# Nanobody designs against a DUF2750 domain-containing protein

The target, a DUF2750 domain-containing protein from Gammaproteobacteria: MKTDQPSDISDKKMEQNFKKNYQDFIENVLHTQKVWGLQCAEGWAVCESNDYKDKEVLLFWSDENKAKKLAIDEWADYQPMMIEIDVFIDSWLHGMDEDGIYVGVDWGTDLDGVEIEPVVLIDDLLDD

The starting nanobody, numbered sequentially along the chain like the target: EVQLVESGGGLVQAGGSLRLSCVASGILLDLYELAWYRQPPGNERDWVATIRPLSTYYADSVKGRFTVSRDNAKNTLYLQMNSLEPEDTATYYCWDNYYDIWGQGTLVTVSS

Every structure here is computed, and every verdict on binding comes from assessing those predicted interfaces rather than from measurement.

Design 1. We begin in the binder's CDR1 with Asp30Val, where the aspartate hydrogen-bonds to the target's Gln39. Predicted affinity after the swap stands above that of the starting nanobody. Valine gives up the hydrogen bond and rests against Gln39 and Trp44. The target is acidic overall, so shedding a negative charge beside this aromatic ring plausibly helps. This becomes our working design.

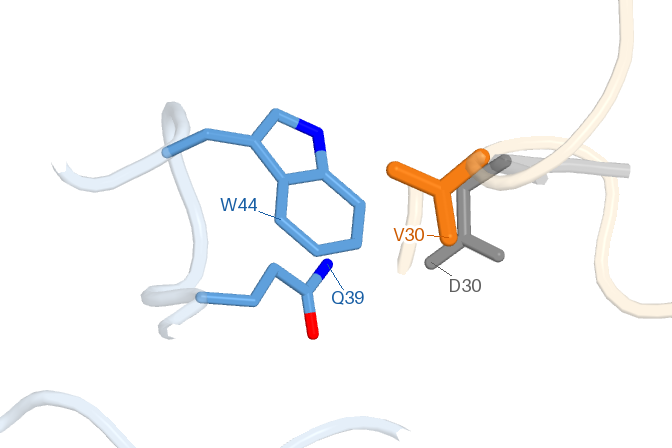
Asp30Val beside the target's Gln39 and Trp44, with the old side chain gray, the new one orange and target residues blue. These views use one predicted model apiece and draw its polar contacts as dashes; only those that persist from model to model count as bonds in the text.

Design 2. Tyr98Gly removes a CDR3 ring that lies against the target's helical Asp86, Val87 and Asp90. The variant's predicted affinity is higher than the working design's. Glycine makes no lasting contact, but the whole binder shifts. Its Val30 reaches the target's Met81 and Trp92, and its Tyr32 trades contact with Val87 for a backbone hydrogen bond to Ser91, while its Leu31 loses its hold on Trp44 and Trp92. The gain may come from this new seating, and we keep the swap.

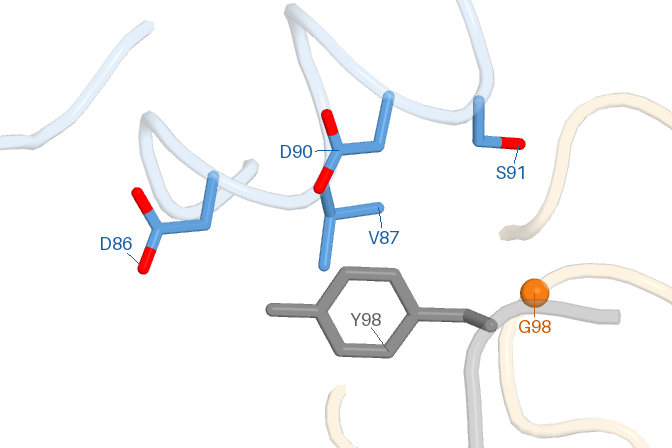
Tyr98Gly with the target's Asp86, Val87, Asp90 and Ser91.

Design 3. In CDR2 we try Leu54Pro, replacing a leucine that sits against the target's Val46, Glu56 and Ile101. With this swap applied, predicted binding is greatly reduced. Proline only grazes Gly43, Val46 and Glu56, and the binder's Arg52 loses its salt bridge to the target's Glu98. Proline is probably too short to reach Ile101, and its constrained backbone may also distort the loop. Leucine stays.

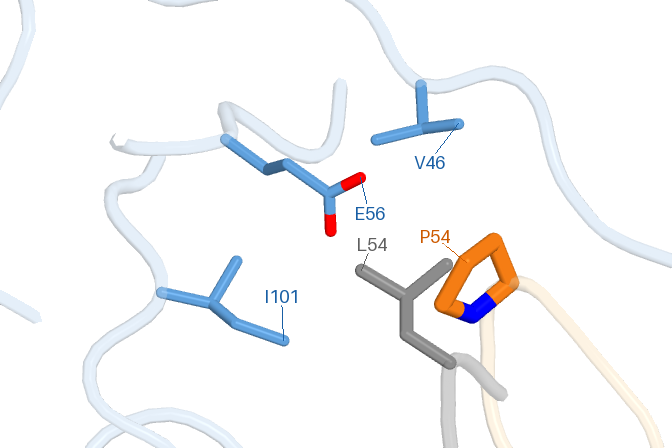
Leu54Pro with the target's Val46, Glu56 and Ile101.

Design 4. Next door, Pro53Trp changes a residue nestled against the target's Trp44 and Trp92. In terms of predicted binding, this makes the binder far inferior to the working design. The complex no longer settles into a trustworthy arrangement, so we cannot read new contacts from it. Most likely the space beside those two tryptophans cannot take a third, and we keep proline.

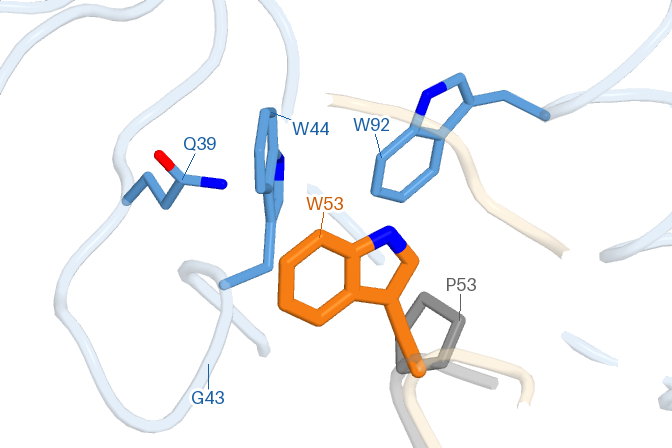
Pro53Trp with the target's Gln39, Gly43, Trp44 and Trp92.

Design 5. Leu31Asn alters a CDR1 residue that now only brushes the target's Val87, Ser91 and Trp92. Compared with the working design, it produces about equivalent binding in the model. Asparagine skims the same residues, while the binder's Tyr32 gains contact with Asp99 and its Val30 loses contact with Trp92. Leucine's hydrophobic bulk seems to contribute little here. The working design is unchanged.

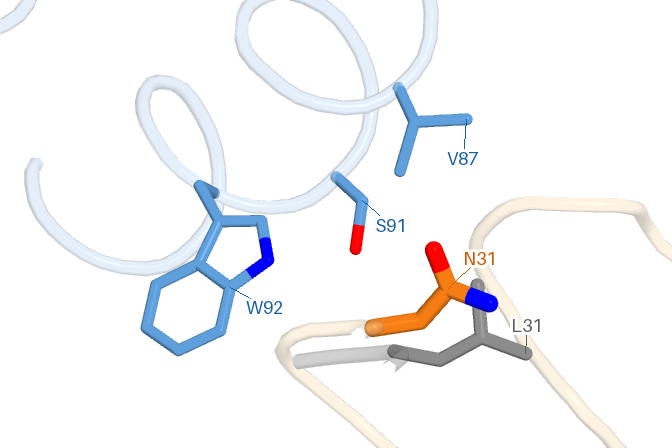
Leu31Asn with the target's Val87, Ser91 and Trp92.

Design 6. Leu54Phe/Ser55Ala/Tyr57Phe changes CDR2 in several places. Leu54 contacts the target's Val46, Glu56 and Ile101, while Ser55 and Tyr57 lightly touch its Asp99. Predicted binding deteriorates. Phe54 keeps Val46 and Ile101 and exchanges Glu56 for Leu58, and the other two positions lose touch with the target. The rigid ring may fit less well, or the missing hydroxyls may matter near Asp99. We cannot separate these effects, and we keep none of the swaps.

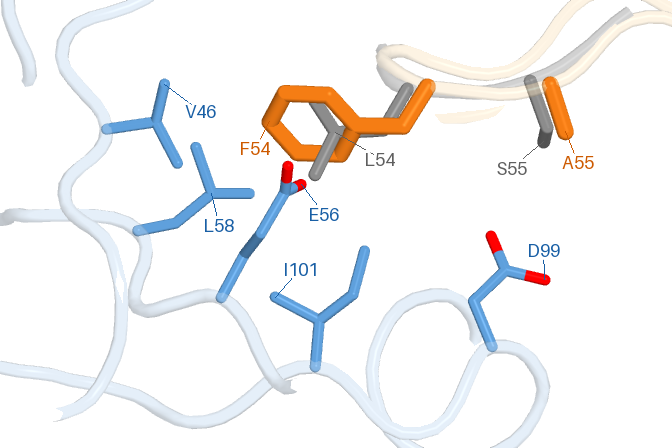
Leu54Phe/Ser55Ala with the target's Val46, Glu56, Leu58, Asp99 and Ile101.

Design 7. Now consider Tyr32Arg/Pro53Val/Ser55Val. The binder's Tyr32 lies along the target's Ser91, Trp92, Gly95 and Met96, hydrogen-bonding to Asp99 and, through its backbone, to Ser91. Pro53 meets both Trp44 and Trp92, and Ser55 grazes Asp99. Predicted affinity stands far below that of the working design, and no reliable docking emerges. Losing so well-connected a tyrosine is the natural suspect, though this design cannot single it out. We set it aside.

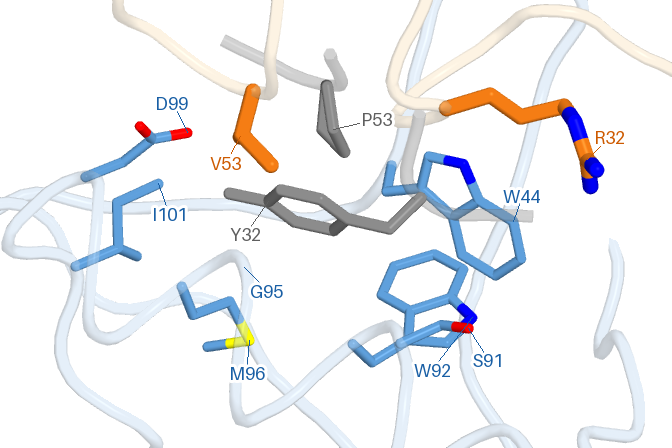
Tyr32Arg/Pro53Val with the target's Trp44, Ser91, Trp92, Gly95, Met96 and Asp99.

Design 8. Leu31Thr returns us to the leucine that skims the target's Val87, Ser91 and Trp92. This variant's computed affinity is higher than the working design's. Threonine touches those residues just as lightly. Elsewhere, the binder's Val30 loses contact with Trp92, and its framework residues Arg70 and Asn72 leave Trp44. The contacts do not explain the gain, although a small, beta-branched residue might favor a useful loop shape. We carry Thr31 forward.

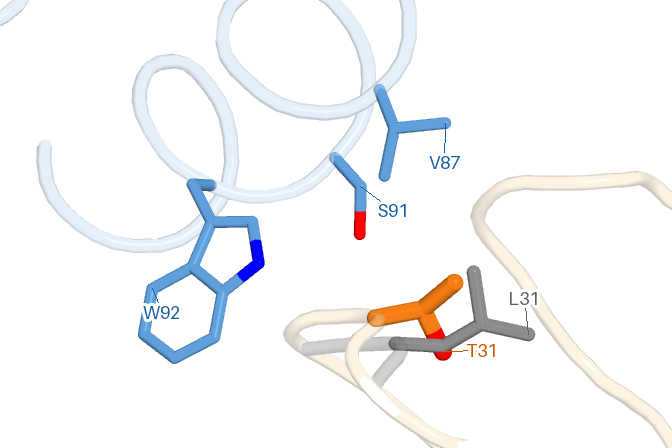
Leu31Thr with the target's Val87, Ser91 and Trp92.

Design 9. Leu28Thr shortens a CDR1 side chain that leans on Met81, in a strand of the target. With the swap applied, predicted binding is roughly maintained. Threonine scarcely reaches Met81, while the binder's Val30 picks up Ile83. The leucine's contact may be peripheral, or the new one may compensate for it. We stay with Leu28.

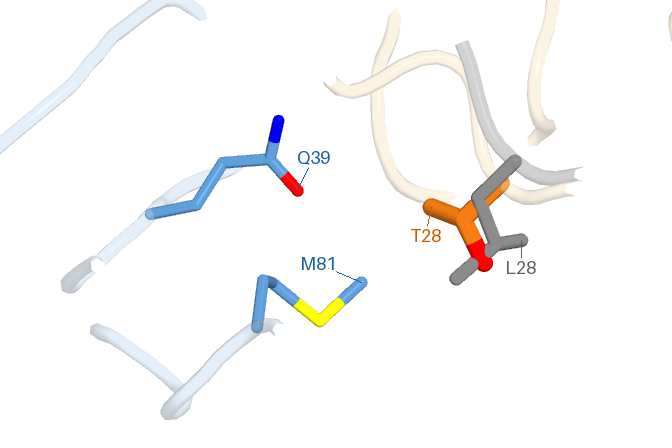
Leu28Thr with the target's Gln39 and Met81.

Design 10. Val30Asn replaces a valine that rests on the target's Trp44 and Met81 and makes a backbone hydrogen bond to Trp92. The model puts this binder on par with the working design. Asparagine loses Trp44, keeps the other contacts and adds a hydrogen bond to the backbone of Met82. Polar bonding apparently offsets the lost packing, which suggests that aspartate's drawback was its charge rather than polarity as such. Valine stays in the working design.

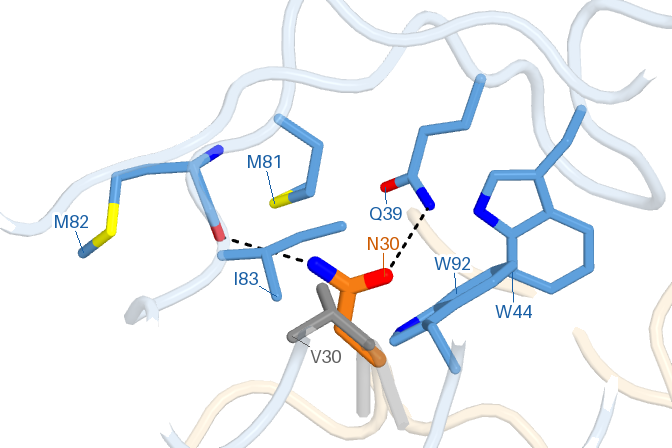
Val30Asn with the target's Trp44, Met81, Met82 and Trp92.

Design 11. Val30Asn/Pro53Val/Gly98Tyr involves all three CDRs. Beforehand, Val30 contacts the target's Trp44, Met81 and Trp92, Pro53 meets Trp44 and Trp92, and Gly98 just brushes Val87 and Ser91. Together the swaps produce tighter predicted binding than the working design. Asn30 again bonds to the Met82 backbone, and Val53 and its neighbor Leu54 both reach the target's Leu58. Tyr98 hydrogen-bonds to Asp86 and lies across Asp86, Val87, Asp90 and Ser91.

Removing this tyrosine helped earlier, so its value may depend on how the binder is seated. No swap can claim the credit alone, and all three enter the working design.

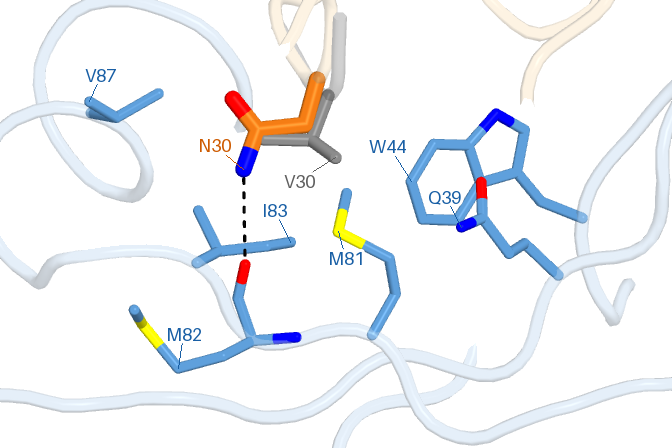
Val30Asn with the target's Gln39, Trp44, Met81, Met82 and Ile83.

Design 12. Glu33His changes a CDR1 glutamate that sits near the like charge of the target's Glu98. Predicted binding remains comparable. Histidine makes only glancing contact with Ser91, and the binder's Arg52 gains a hydrogen bond to the backbone of Gly95. The repulsion was perhaps weak to begin with, as it can be when water screens the charges. We keep Glu33.

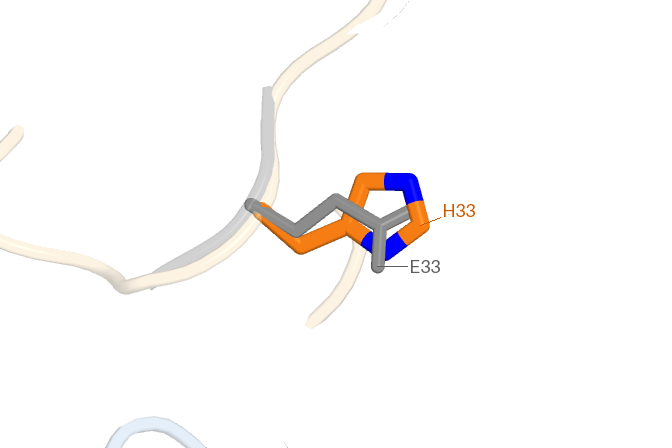
Glu33His, with no target residue close enough to be drawn.

Design 13. Tyr32Ile changes only the tyrosine that runs along the target's helix from Ser91 to Asp99, hydrogen-bonding at both ends. Predicted affinity stands far below that of the working design. Isoleucine keeps the backbone bond and still contacts Ser91, Trp92, Gly95 and Met96, but it loses Asp99 entirely. The binder's Leu54 also slips off Leu58. Hydrophobic contact alone seems insufficient, and the long ring with its hydroxyl is probably what this helix needs. Tyrosine stays.

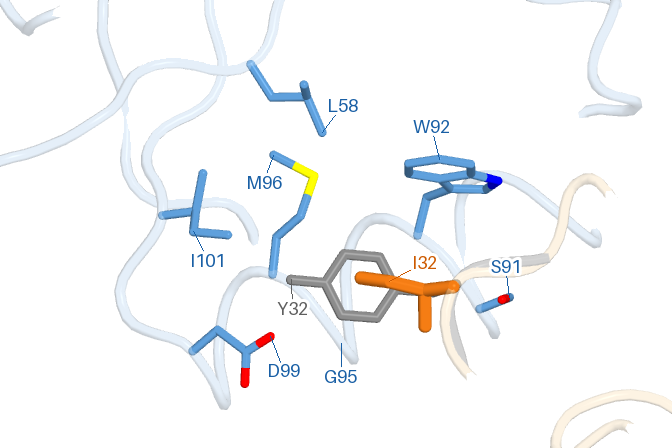
Tyr32Ile with the target's Ser91, Trp92, Gly95, Met96 and Asp99.

Design 14. In Leu28Ile/Tyr32His/Val53Ile, Leu28 starts with no stable contact, Tyr32 spans the same helix, and Val53 touches the target's Trp44, Leu58 and Trp92. The variant's modelled affinity is much lower than the working design's. Ile28 remains out of contact, His32 retains only Gly95 and the backbone bond to Ser91, and Ile53 loses Leu58. The binder's Asn30 also loses its bond to Met82. Histidine's shorter reach fits what we just saw at position 32, though the other swaps may contribute. None is kept.

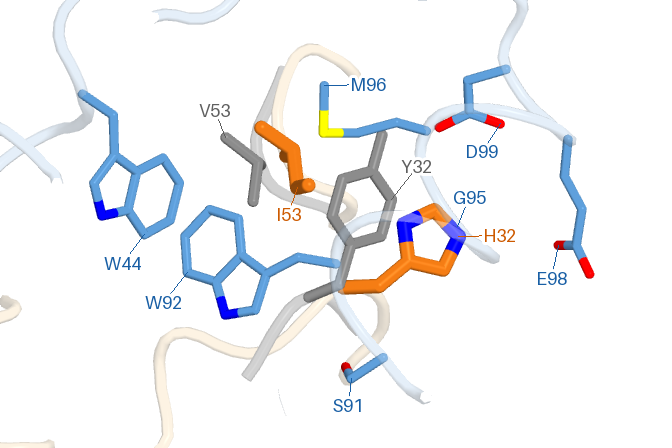
Tyr32His/Val53Ile with the target's Trp44, Ser91, Trp92, Gly95, Met96 and Asp99.

Design 15. Leu54Trp enlarges the CDR2 residue that now contacts the target's Val46, Glu56, Leu58 and Ile101. With this swap applied, predicted binding is reduced. Tryptophan keeps the other contacts but misses Leu58. A broad, rigid ring probably adapts to this patch less well than a flexible chain does, so we retain leucine.

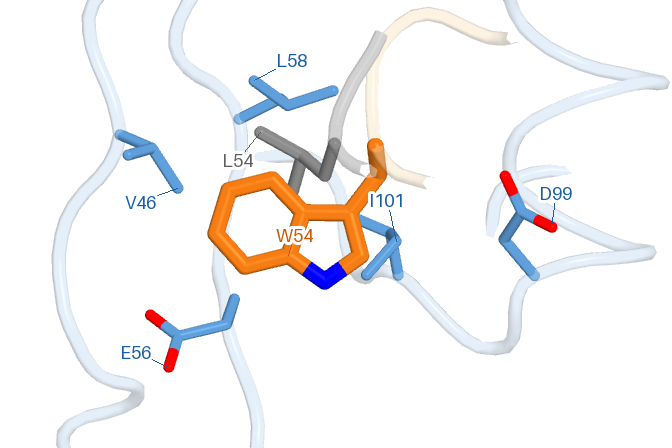
Leu54Trp with the target's Val46, Glu56, Leu58 and Ile101.

Design 16. Val53Pro restores the original residue where valine meets the target's Trp44, Leu58 and Trp92. In predicted binding, this leaves the binder on par with the working design. Proline holds both tryptophans without Leu58, and the binder's Asn72 gains a hydrogen bond to the backbone of Ala41. Either compact residue seems to suit, which hints that design 11 owed more to Tyr98, perhaps together with Asn30. We continue with valine.

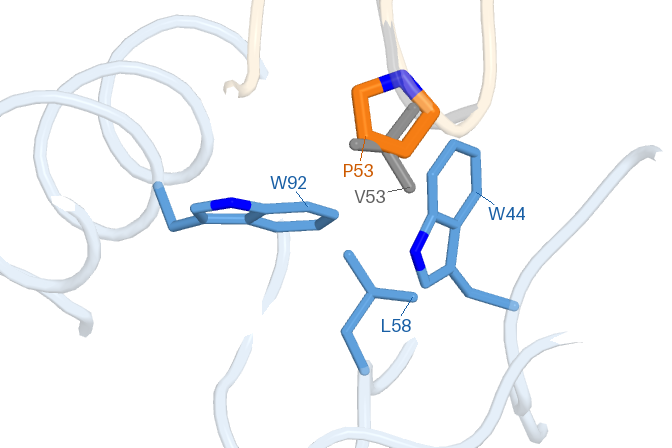
Val53Pro with the target's Trp44, Leu58 and Trp92.

Design 17. Take Asn30Val/Leu54Phe/Tyr98Leu. Asn30 bonds to the target's Met82 backbone, Leu54 covers Val46, Glu56, Leu58 and Ile101, and Tyr98 bonds to Asp86 while lying on its helix. The swaps produce much looser predicted binding than the working design. Val30 lacks the Met82 bond, Phe54 loses Glu56, and Leu98 keeps Val87, Asp90 and Ser91 but not Asp86. Since valine and asparagine were interchangeable earlier, suspicion falls more on positions 54 and 98, without isolating either. We discard the set.

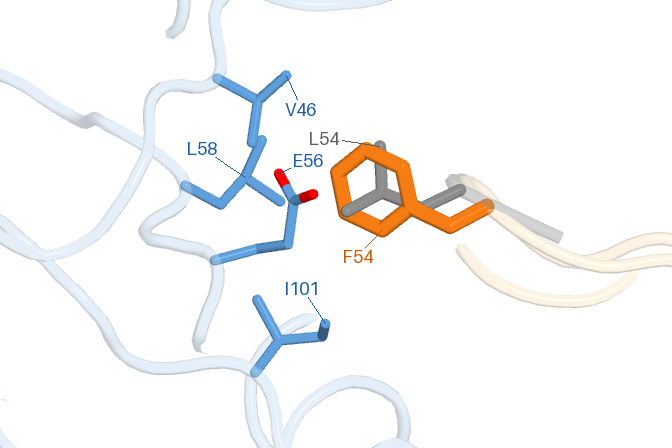
Leu54Phe with the target's Val46, Glu56, Leu58 and Ile101.

Design 18. Leu54Arg puts a positive charge where leucine contacts the target's Val46, Glu56, Leu58 and Ile101. Computed binding remains comparable to the working design's. Arginine gives up Val46 and Leu58, stays against Ile101 and forms a salt bridge with Glu56. The patch is hydrophobic with an acidic member, so the charge pair plausibly repays the lost packing. Leucine remains in place.

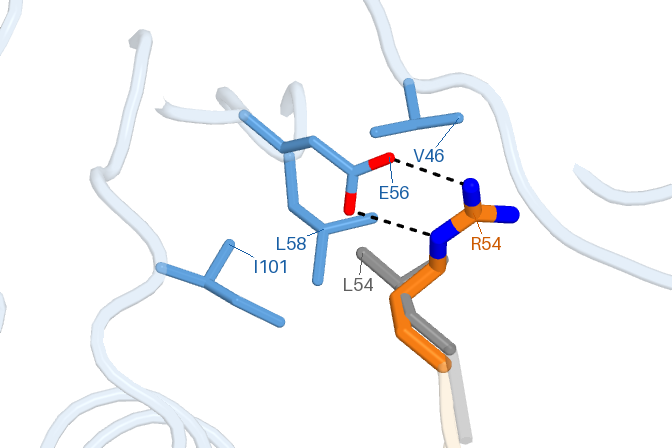
Leu54Arg with the target's Val46, Glu56, Leu58 and Ile101.

Design 19. In Ser55Asp/Tyr57Ser/Tyr98Leu, the two CDR2 residues start in light contact with the target's Asp99, and Tyr98 holds Asp86, Val87, Asp90 and Ser91. Predicted affinity stands below that of the working design. Asp55 and Ser57 make no lasting contact, Leu98 again misses Asp86, and the binder's Asn30 comes away from Met81. The lost hydrogen bond and an added acid near Asp99 are both plausible causes. We keep none of these swaps.

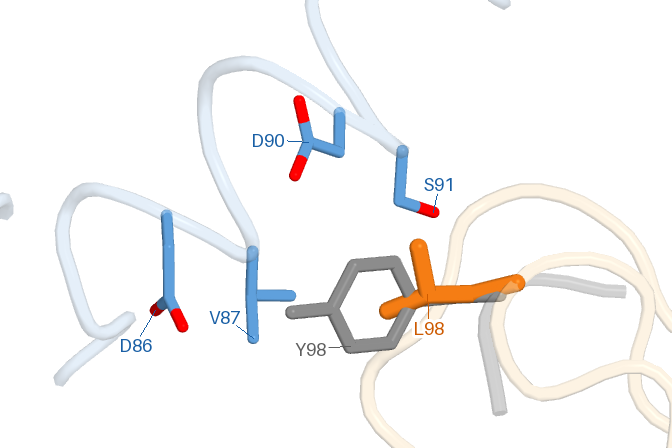
Tyr98Leu with the target's Asp86, Val87, Asp90 and Ser91.

The best overall is design 11, which differs from the start by Asp30Asn/Leu31Thr/Pro53Val. Its interface is modelled with confidence, and it is predicted to bind far better than the starting nanobody.

Its sequence is: EVQLVESGGGLVQAGGSLRLSCVASGILLNTYELAWYRQPPGNERDWVATIRVLSTYYADSVKGRFTVSRDNAKNTLYLQMNSLEPEDTATYYCWDNYYDIWGQGTLVTVSS

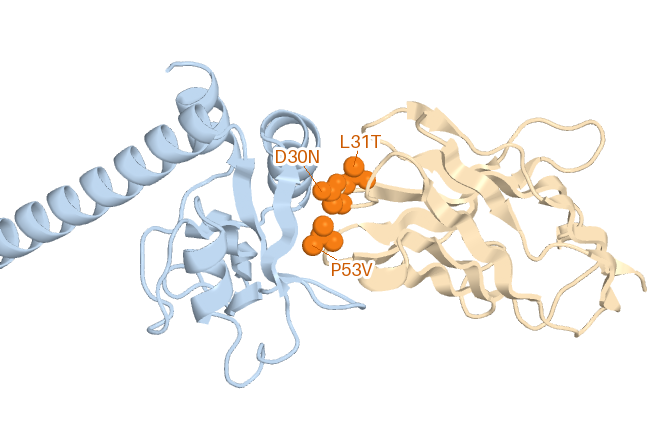
The whole final complex, with the target pale blue, the binder pale orange and side chains that differ from the start as orange spheres.

So what does this target want? Along its helical surface, the predictions favor tyrosine at binder position 32, covering Ser91, Trp92, Gly95 and Met96 and bonding to Asp99. In the final seating they also appear to favor Tyr98, reaching Asp86, though that evidence comes from combined swaps. The binder's Arg52 pairs with the target's Glu98 and Asp99, and its framework Asn72 bonds to the stretch from Gln39 to Ala41, but neither was varied.

Against the target's Trp44 and Trp92, the predictions favor compact valine or proline at binder position 53. Position 54 suits a flexible chain, either leucine for the hydrophobic patch or arginine for Glu56. Position 30 suits uncharged valine or asparagine, and threonine is preferred at 31 for reasons the contacts leave open.

The predictions argue against aspartate at binder position 30, tryptophan at 53, proline or large rings at 54, and giving up the tyrosine at 32.